User: The target is an orphan protein from Pseudoalteromonas tunicata.

Target sequence: MERDVKTRDKEEIYEKGLTLALSGYQLIEASLKLYLRNYFNIARYLISDQLYFGFDGKDYDNAPLGKLVSVFAKTCPDNNLVSELKAEISHRNHIAHQAALNLYRKEPLPKEQFSELSDEIENHSRNITSLLSRLNEINQQLKSRFE

Starting binder sequence: NKKKKIKKKLKKKLKKQLKLIDKIKDPEEKDKLFEKIAEFGGNKDEKKIVSGFDEVANRVLNIFKILKSFSKKFEKQAIEILKQALKQLINLAQ

Predicted starting complex, target first:
């Protein structure tokens, strides 16, 4: 009972951090979908009087993050941003896998391990914030360039 | 045109909320600000007119619900992610 209270506090901190990070990855997906929709709409506008252009950014509205990043890489010359996005796919997959293992554990983790997991997630949340900021800037620039 | 007017009004509201989020030091005032931001996700007309808005607005609402029970450890990062989500909503409303 007493161990459950203190360990439970650390576990609750981890679970909230996990939910925050996963929400952040979903925001990255939505930002990539917005970018691709605008990119292909602009490309169609620029080329349509010369060639039929059947690609539509809406085709990626249901694409998984890996596919979104793969297509984004062909539309964005910023190799560092692309590399960082690819790395965060691996981090998201690791986070989700670790969360699933924790869910089915018979014995609770020591509170020190929840603290370590929380520190890892905090670091990933900072990376997510940075990526969101850069994607927001690129989305703003794309729209304003062709307004 | 009705759609363009709604987008412009929504963009103005979001920019105002983004500017206020850093000025509010009182946790109760932050909660009130976040509740106002979450209400954007409940407006049917805004969801229909701005494609993808509801997806991002739902993430804002989820982060807001988490913030009400957050420990101090993640409060800073949750606020920073909310600021980026507001900027993302502004981009969607353009």
């Amino acid at each position: 009972m007493e161990r459950d209270v203190k360990t439970r506090d650390k576990e609750e901190i981890y679970e909230k951090g996990l939910t925050l990070a996963l929400s952040g990855y979903q925001l990255i997906e939505a930002s990539l979908k917005l970018y691709l929709r605008n990119y292909f709409n602009i490309a169609r506008y620029l080329i349509s009087d010369q060639l039929y252009f059947g690609f539509d950014g809406k085709d990626y509205d249901n694409a998984p993050l890996g596919k979104l990043v793969s297509v984004f890489a062909k539309t964005c010359p910023d190799n560092n941003l692309v590399s960082e996005l690819k790395a965060e796919i691996s981090h998201r997959n690791h986070i989700a896998h670790q969360a699933a293992l924790n869910l089915y554990r018979k014995e609770p983790l020591p509170k020190e391990q929840f603290s370590e997991l929380s520190d890892e997630i905090e670091n990933h949340s900072r990376n997510i914030t940075s990526l969101l900021s850069r994607l927001n800037e690129i989305n703003q620039q794309l729209k304003s360039r062709f307004e | 045109n009705k759609k363009k007017k709604i987008k412009k009004k929504l963009k103005k509201k979001l920019k105002k909320q983004l500017k206020l989020i850093d000025k509010i030091k009182d946790p109760e005032e932050k909660d009130k600000l976040f509740e106002k931001i979450a209400e954007f996700g409940g407006n049917k007309d805004e969801k229909k007119i701005v494609s993808g808005f509801d997806e991002v607005a739902n993430r804002v609402l989820n982060i807001f619900k988490i913030l009400k029970s957050f420990s101090k450890k993640f409060e800073k990062q949750a606020i920073e992610i909310l600021k980026q989500a507001l900027k993302q909503l502004i981009n969607l409303a353009q």

Reply: Every structure and change in binding described here is predicted, not measured.

User: Do isoleucine in place of the binder's Glu55, serine in place of Gln88 and tyrosine in place of Leu92 push affinity up or down?

Reply: Down, by prediction. Ile55 cannot keep glutamate's salt bridge to target Lys33, and the shorter Ser88 leaves target Leu27 and Ser31. New hydrogen bonds from Ser88 and Tyr92 apparently don't compensate, so the starting design stays.

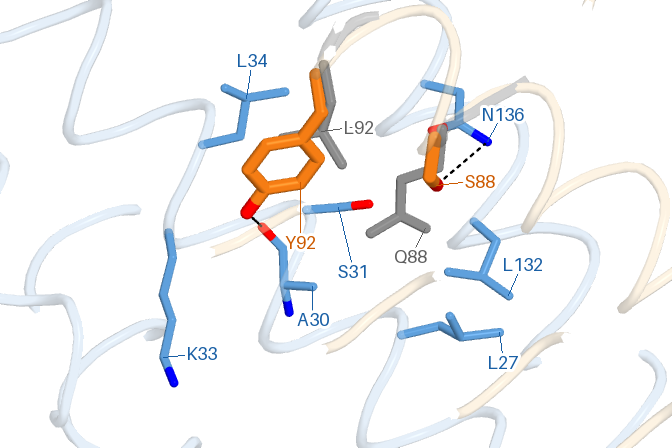
Serine in place of Gln88 and tyrosine in place of Leu92, old side chains gray and new orange, with target Leu27, Leu34 and Asn136 in blue. Here and below, any dashes link polar atoms that lie close in one sampled model; some don't hold up in repeat predictions, and the text doesn't count them.

User: Do threonine in place of Phe40 and alanine in place of Arg59 improve complementarity?

Reply: Yes, predicted binding improves, making this the best design so far. Ala59 gives up arginine's hydrogen bond to target Gln26 but still rests against Leu27, while binder position 40 makes no lasting contact either way. The contacts don't explain the gain, and neither change can be credited alone.

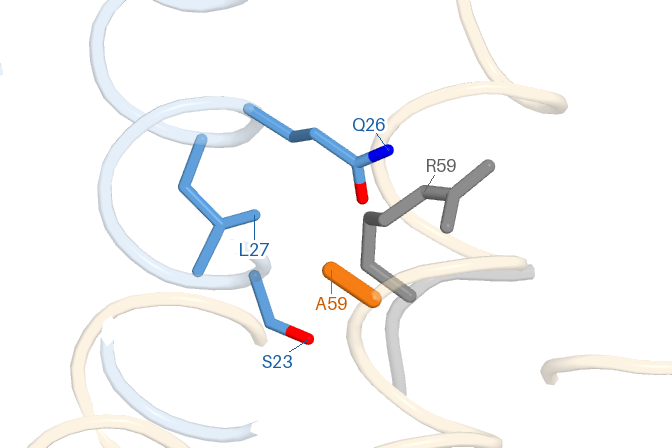
Alanine in place of Arg59, beside target Ser23, Gln26 and Leu27.

User: What happens to that design's affinity with lysine in place of Glu55, glutamine in place of Glu80 and aspartate in place of Asn91?

Reply: Predicted affinity falls, so these changes are dropped. Lys55 puts a positive charge beside target Lys33, probably turning attraction into repulsion. Asp91 trades a hydrogen bond with target Asn136 for one with Lys143, and binder position 80 remains peripheral.

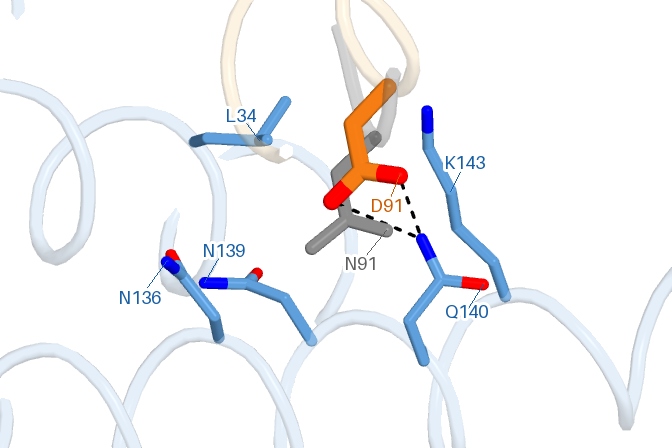
Aspartate in place of Asn91, near target Asn136 and Lys143.

User: Rate methionine in place of Phe74 with glycine in place of Ala85.

Reply: Harmful, the prediction suggests. The binder's Phe74 ring spans two target helices, touching Ile13, Gly17, Leu20, Ser118, Ile121 and Glu122; methionine keeps only Glu122. Gly85 loses the methyl group that meets target Leu27 and may also loosen its own helix.

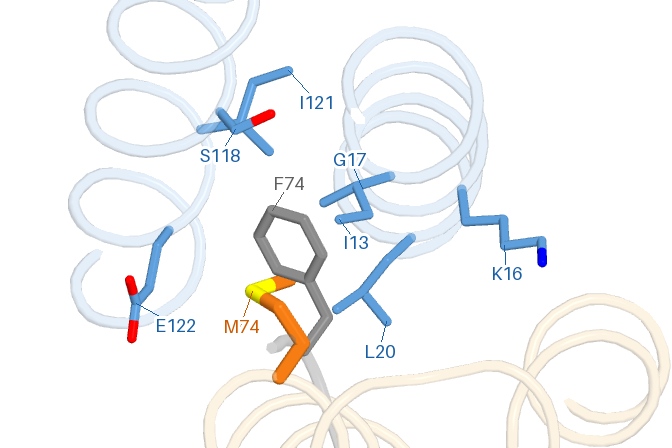
Methionine in place of Phe74, with target Ile13, Leu20 and Glu122.

User: Do glutamate in place of Lys73, leucine in place of Gln77 and lysine in place of Leu92 damage the interface?

Reply: Yes, predicted binding suffers badly. No reliable bound arrangement emerges, so only the old contacts offer clues. Lys73 pairs with target Asp119 and Glu122, which glutamate would probably repel. Leucine cannot make Gln77's side-chain hydrogen bonds, and lysine seems a poor partner for target Leu34.

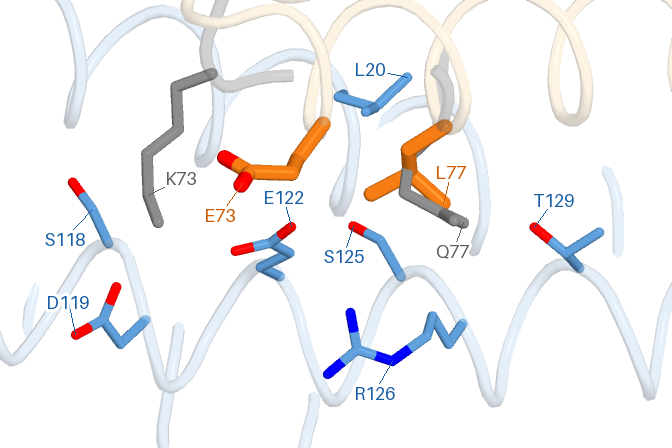
Leucine in place of Gln77 and glutamate in place of Lys73, overlaid on the earlier pose near target Asp119, Glu122 and Thr129.

User: With glutamate in place of Phe74 and leucine in place of Gln88, does the binder retain less affinity than the best design so far?

Reply: No, it is predicted to retain about the same, and the pair isn't adopted. Glu74 loses the ring's packing, while Leu88 lies against target Leu27, Ala30 and Ser31. A gain at one site may offset a loss at the other.

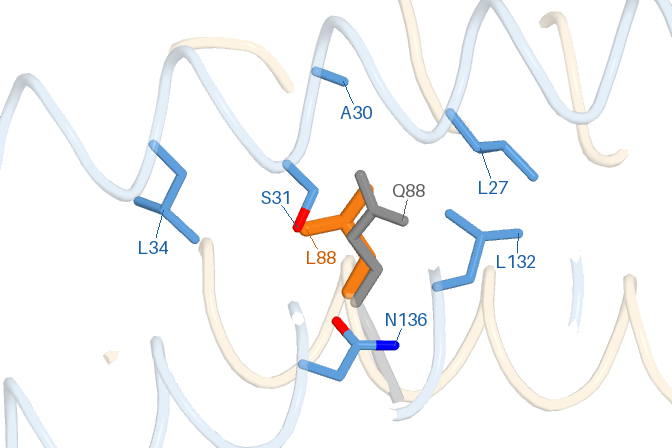
Leucine in place of Gln88, beside target Leu27, Ala30 and Ser31.

User: Which way does affinity move with lysine in place of Ser51, leucine in place of Ile63 and leucine in place of Gln88?

Reply: Up, by prediction, and all three carry forward. Lys51 exchanges a hydrogen bond to target Arg37 for packing there and a salt bridge to Asp61. Leu63 settles against target Ser23, and Leu88 replaces a polar side chain beside the target's nonpolar Leu27 and Ala30. Each could help, but this step doesn't separate them.

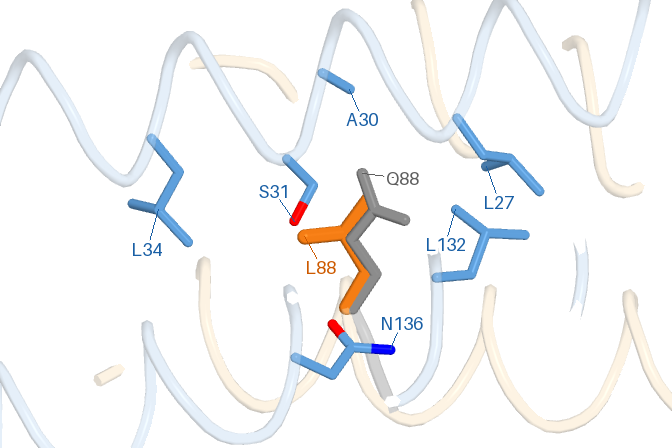
Leucine in place of Gln88, among target Leu27, Ala30, Ser31 and Leu34.

User: Is complementarity improved by arginine in place of Lys51 and methionine in place of Ile66?

Reply: No, modelled binding worsens. Arg51 keeps the bridge to target Asp61 but brings its charge close to Arg37, which may repel it. Met66 shifts from target Thr19 toward Lys16, and the binder's Asn58 loses its hydrogen bond to target Gln26.

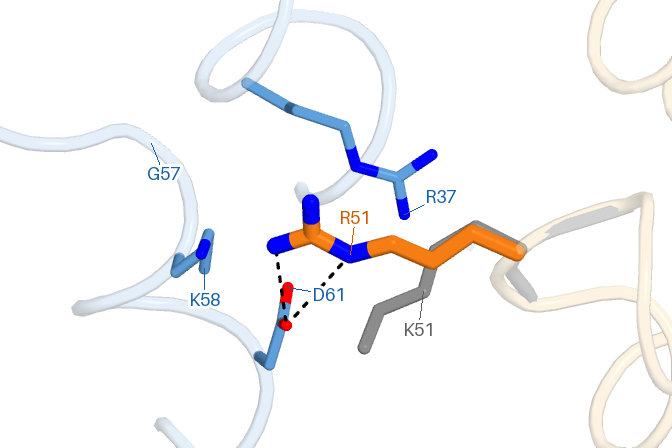
Arginine in place of Lys51, near target Arg37, Lys58 and Asp61.

User: What happens with proline in place of Leu88 and phenylalanine in place of Leu92?

Reply: Computed affinity falls sharply. Pro88 abandons target Leu27, Ala30 and Ser31 for Asn136, and, lacking a backbone amide hydrogen, probably distorts the binder's helix. Phe92 still meets target Leu34, though its bulk may add to the loss.

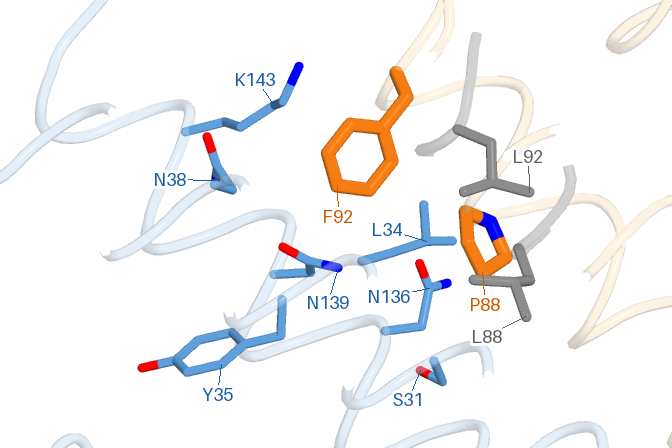
Proline in place of Leu88 and phenylalanine in place of Leu92, near target Leu34, Asn38 and Asn136.

User: Rate tyrosine in place of Asn58, leucine in place of Ile81 and threonine in place of Lys87.

Reply: Roughly neutral in the prediction, so none is kept. Tyr58 loses the hydrogen bond to target Gln26, while Thr87 gains contact with target Asn136. Leu81 moves from target Leu20 and Leu132 to Gly24, Leu27 and Thr129, perhaps an even trade in packing.

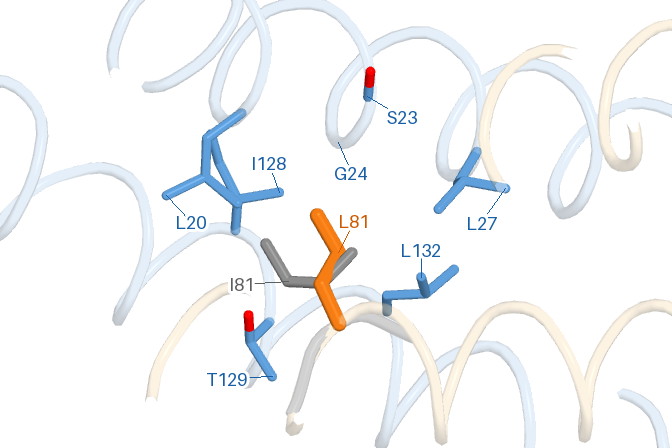
Leucine in place of Ile81, with target Leu20, Gly24, Leu27 and Thr129.

User: Would lysine in place of Glu55, glycine in place of Ala59 and glutamate in place of Leu88 damage the interface?

Reply: Yes, binding is expected to suffer greatly. Lys55 again faces the like charge of target Lys33, and Gly59 loses touch with target Ser23 and Leu27. Glu88 hydrogen-bonds to target Ser31 but gives up Leu27 and Ala30, a patch probably ill suited to charge.

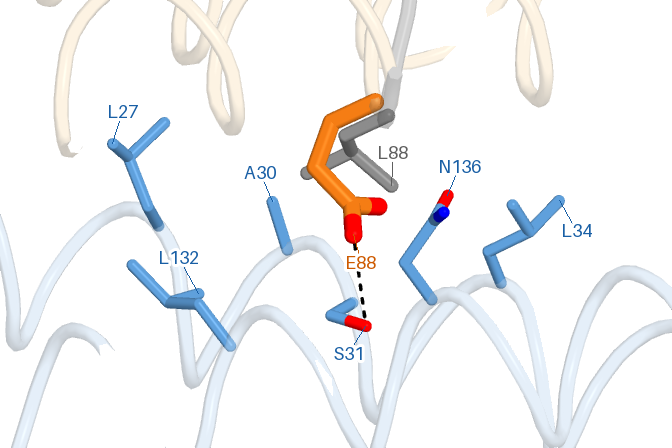
Glutamate in place of Leu88, beside target Leu27, Ala30 and Ser31.

User: Is less affinity retained with asparagine in place of Ser69, tyrosine in place of Phe70 and aspartate in place of Gln84?

Reply: Yes, less is predicted. Both new loop residues make backbone hydrogen bonds to target Lys16. However, Asp84 loses glutamine's side-chain hydrogen bonds to target Ser133 and Asn136, plausibly because its side chain is shorter and has no donor.

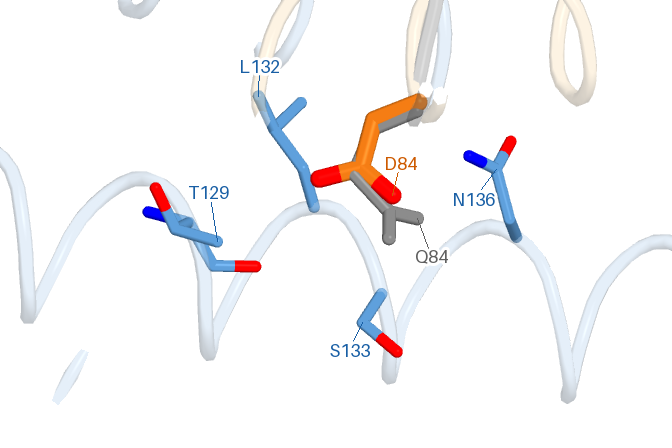
Aspartate in place of Gln84, near target Leu132, Ser133 and Asn136.

User: Do proline in place of Lys51, methionine in place of Phe70 and isoleucine in place of Leu92 improve the fit?

Reply: No, predicted binding is far worse. Met70 gains contact with target Lys16 and Ile92 keeps target Leu34, but Pro51 loses the bridge to target Asp61. The binder's Asn58 and Asn62 also lose contacts, perhaps because rigid proline reshapes the loop preceding their helix.

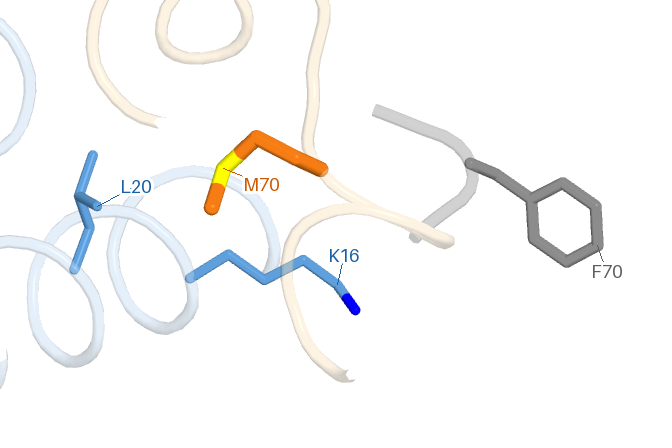
Methionine in place of Phe70, near target Lys16 and Leu20, with the old binder overlaid on the new pose.

User: How does affinity respond to leucine in place of Phe74 and leucine in place of Gln84?

Reply: It falls steeply in the prediction. Of the broad target patch under the ring, Leu74 reaches only Lys16. Leu84 still lies against target Leu132 and Ser133 but cannot form side-chain hydrogen bonds. Weakening two anchors together may explain the size of the drop.

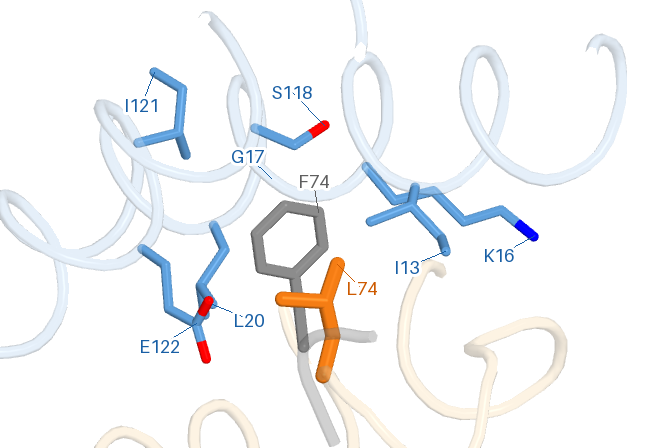
Leucine in place of Phe74, with target Ile13, Lys16, Leu20 and Glu122.

User: Rate phenylalanine in place of Lys51 with glycine in place of Ser71.

Reply: Most likely neutral for predicted binding, and neither is adopted. Phe51 lies against target Lys33, Arg37 and Asp61, so packing may substitute for the salt bridge. Gly71 loses serine's contact with target Ile13.

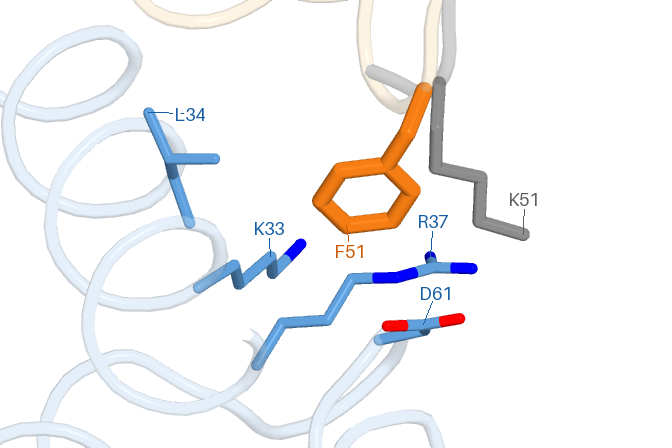
Phenylalanine in place of Lys51, beside target Lys33, Arg37 and Asp61.

User: Which design is best overall?

Reply: The one carrying Thr40, Lys51, Ala59, Leu63 and Leu88. It is predicted to bind far better than the start, with a confidently modelled interface.

Its sequence: NKKKKIKKKLKKKLKKQLKLIDKIKDPEEKDKLFEKIAETGGNKDEKKIVKGFDEVANAVLNLFKILKSFSKKFEKQAIEILKQALKLLINLAQ

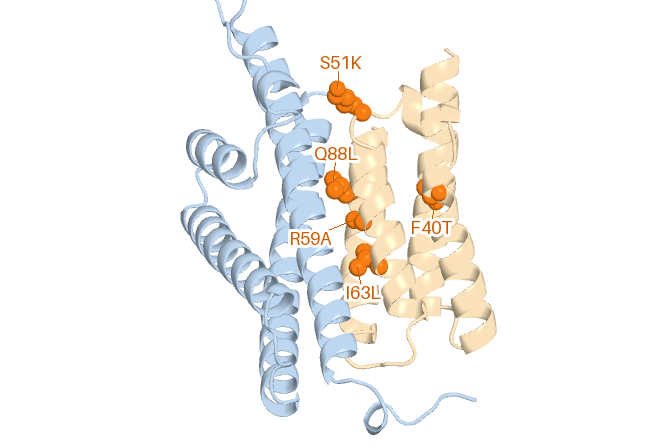
The final complex, target pale blue and binder pale orange, with side chains that differ from the start as orange spheres.

User: What does this target want from a binder?

Reply: The changes come in groups, so preferences at single positions are inferred. The predictions favor a nonpolar face along the target helix running from Leu20 to Leu34: small alanines at binder positions 59 and 85, with larger aliphatic side chains at 63, 66, 81, 88 and 92.

Around that face, they favor the binder's aromatic Phe74 spanning two target helices, and its Gln77 and Gln84 supplying hydrogen bonds. They also favor opposite charges, with Glu55 facing target Lys33 and Lys73 facing target Asp119 and Glu122. Binder position 51 appears to accept lysine or phenylalanine.

They disfavor designs that reverse the charges at binder positions 55 or 73, put proline at 51 or 88, trim the interface alanines to glycine, or remove Gln84's amide. Losing the Phe74 ring breaks even only when Leu88 arrives in the same step.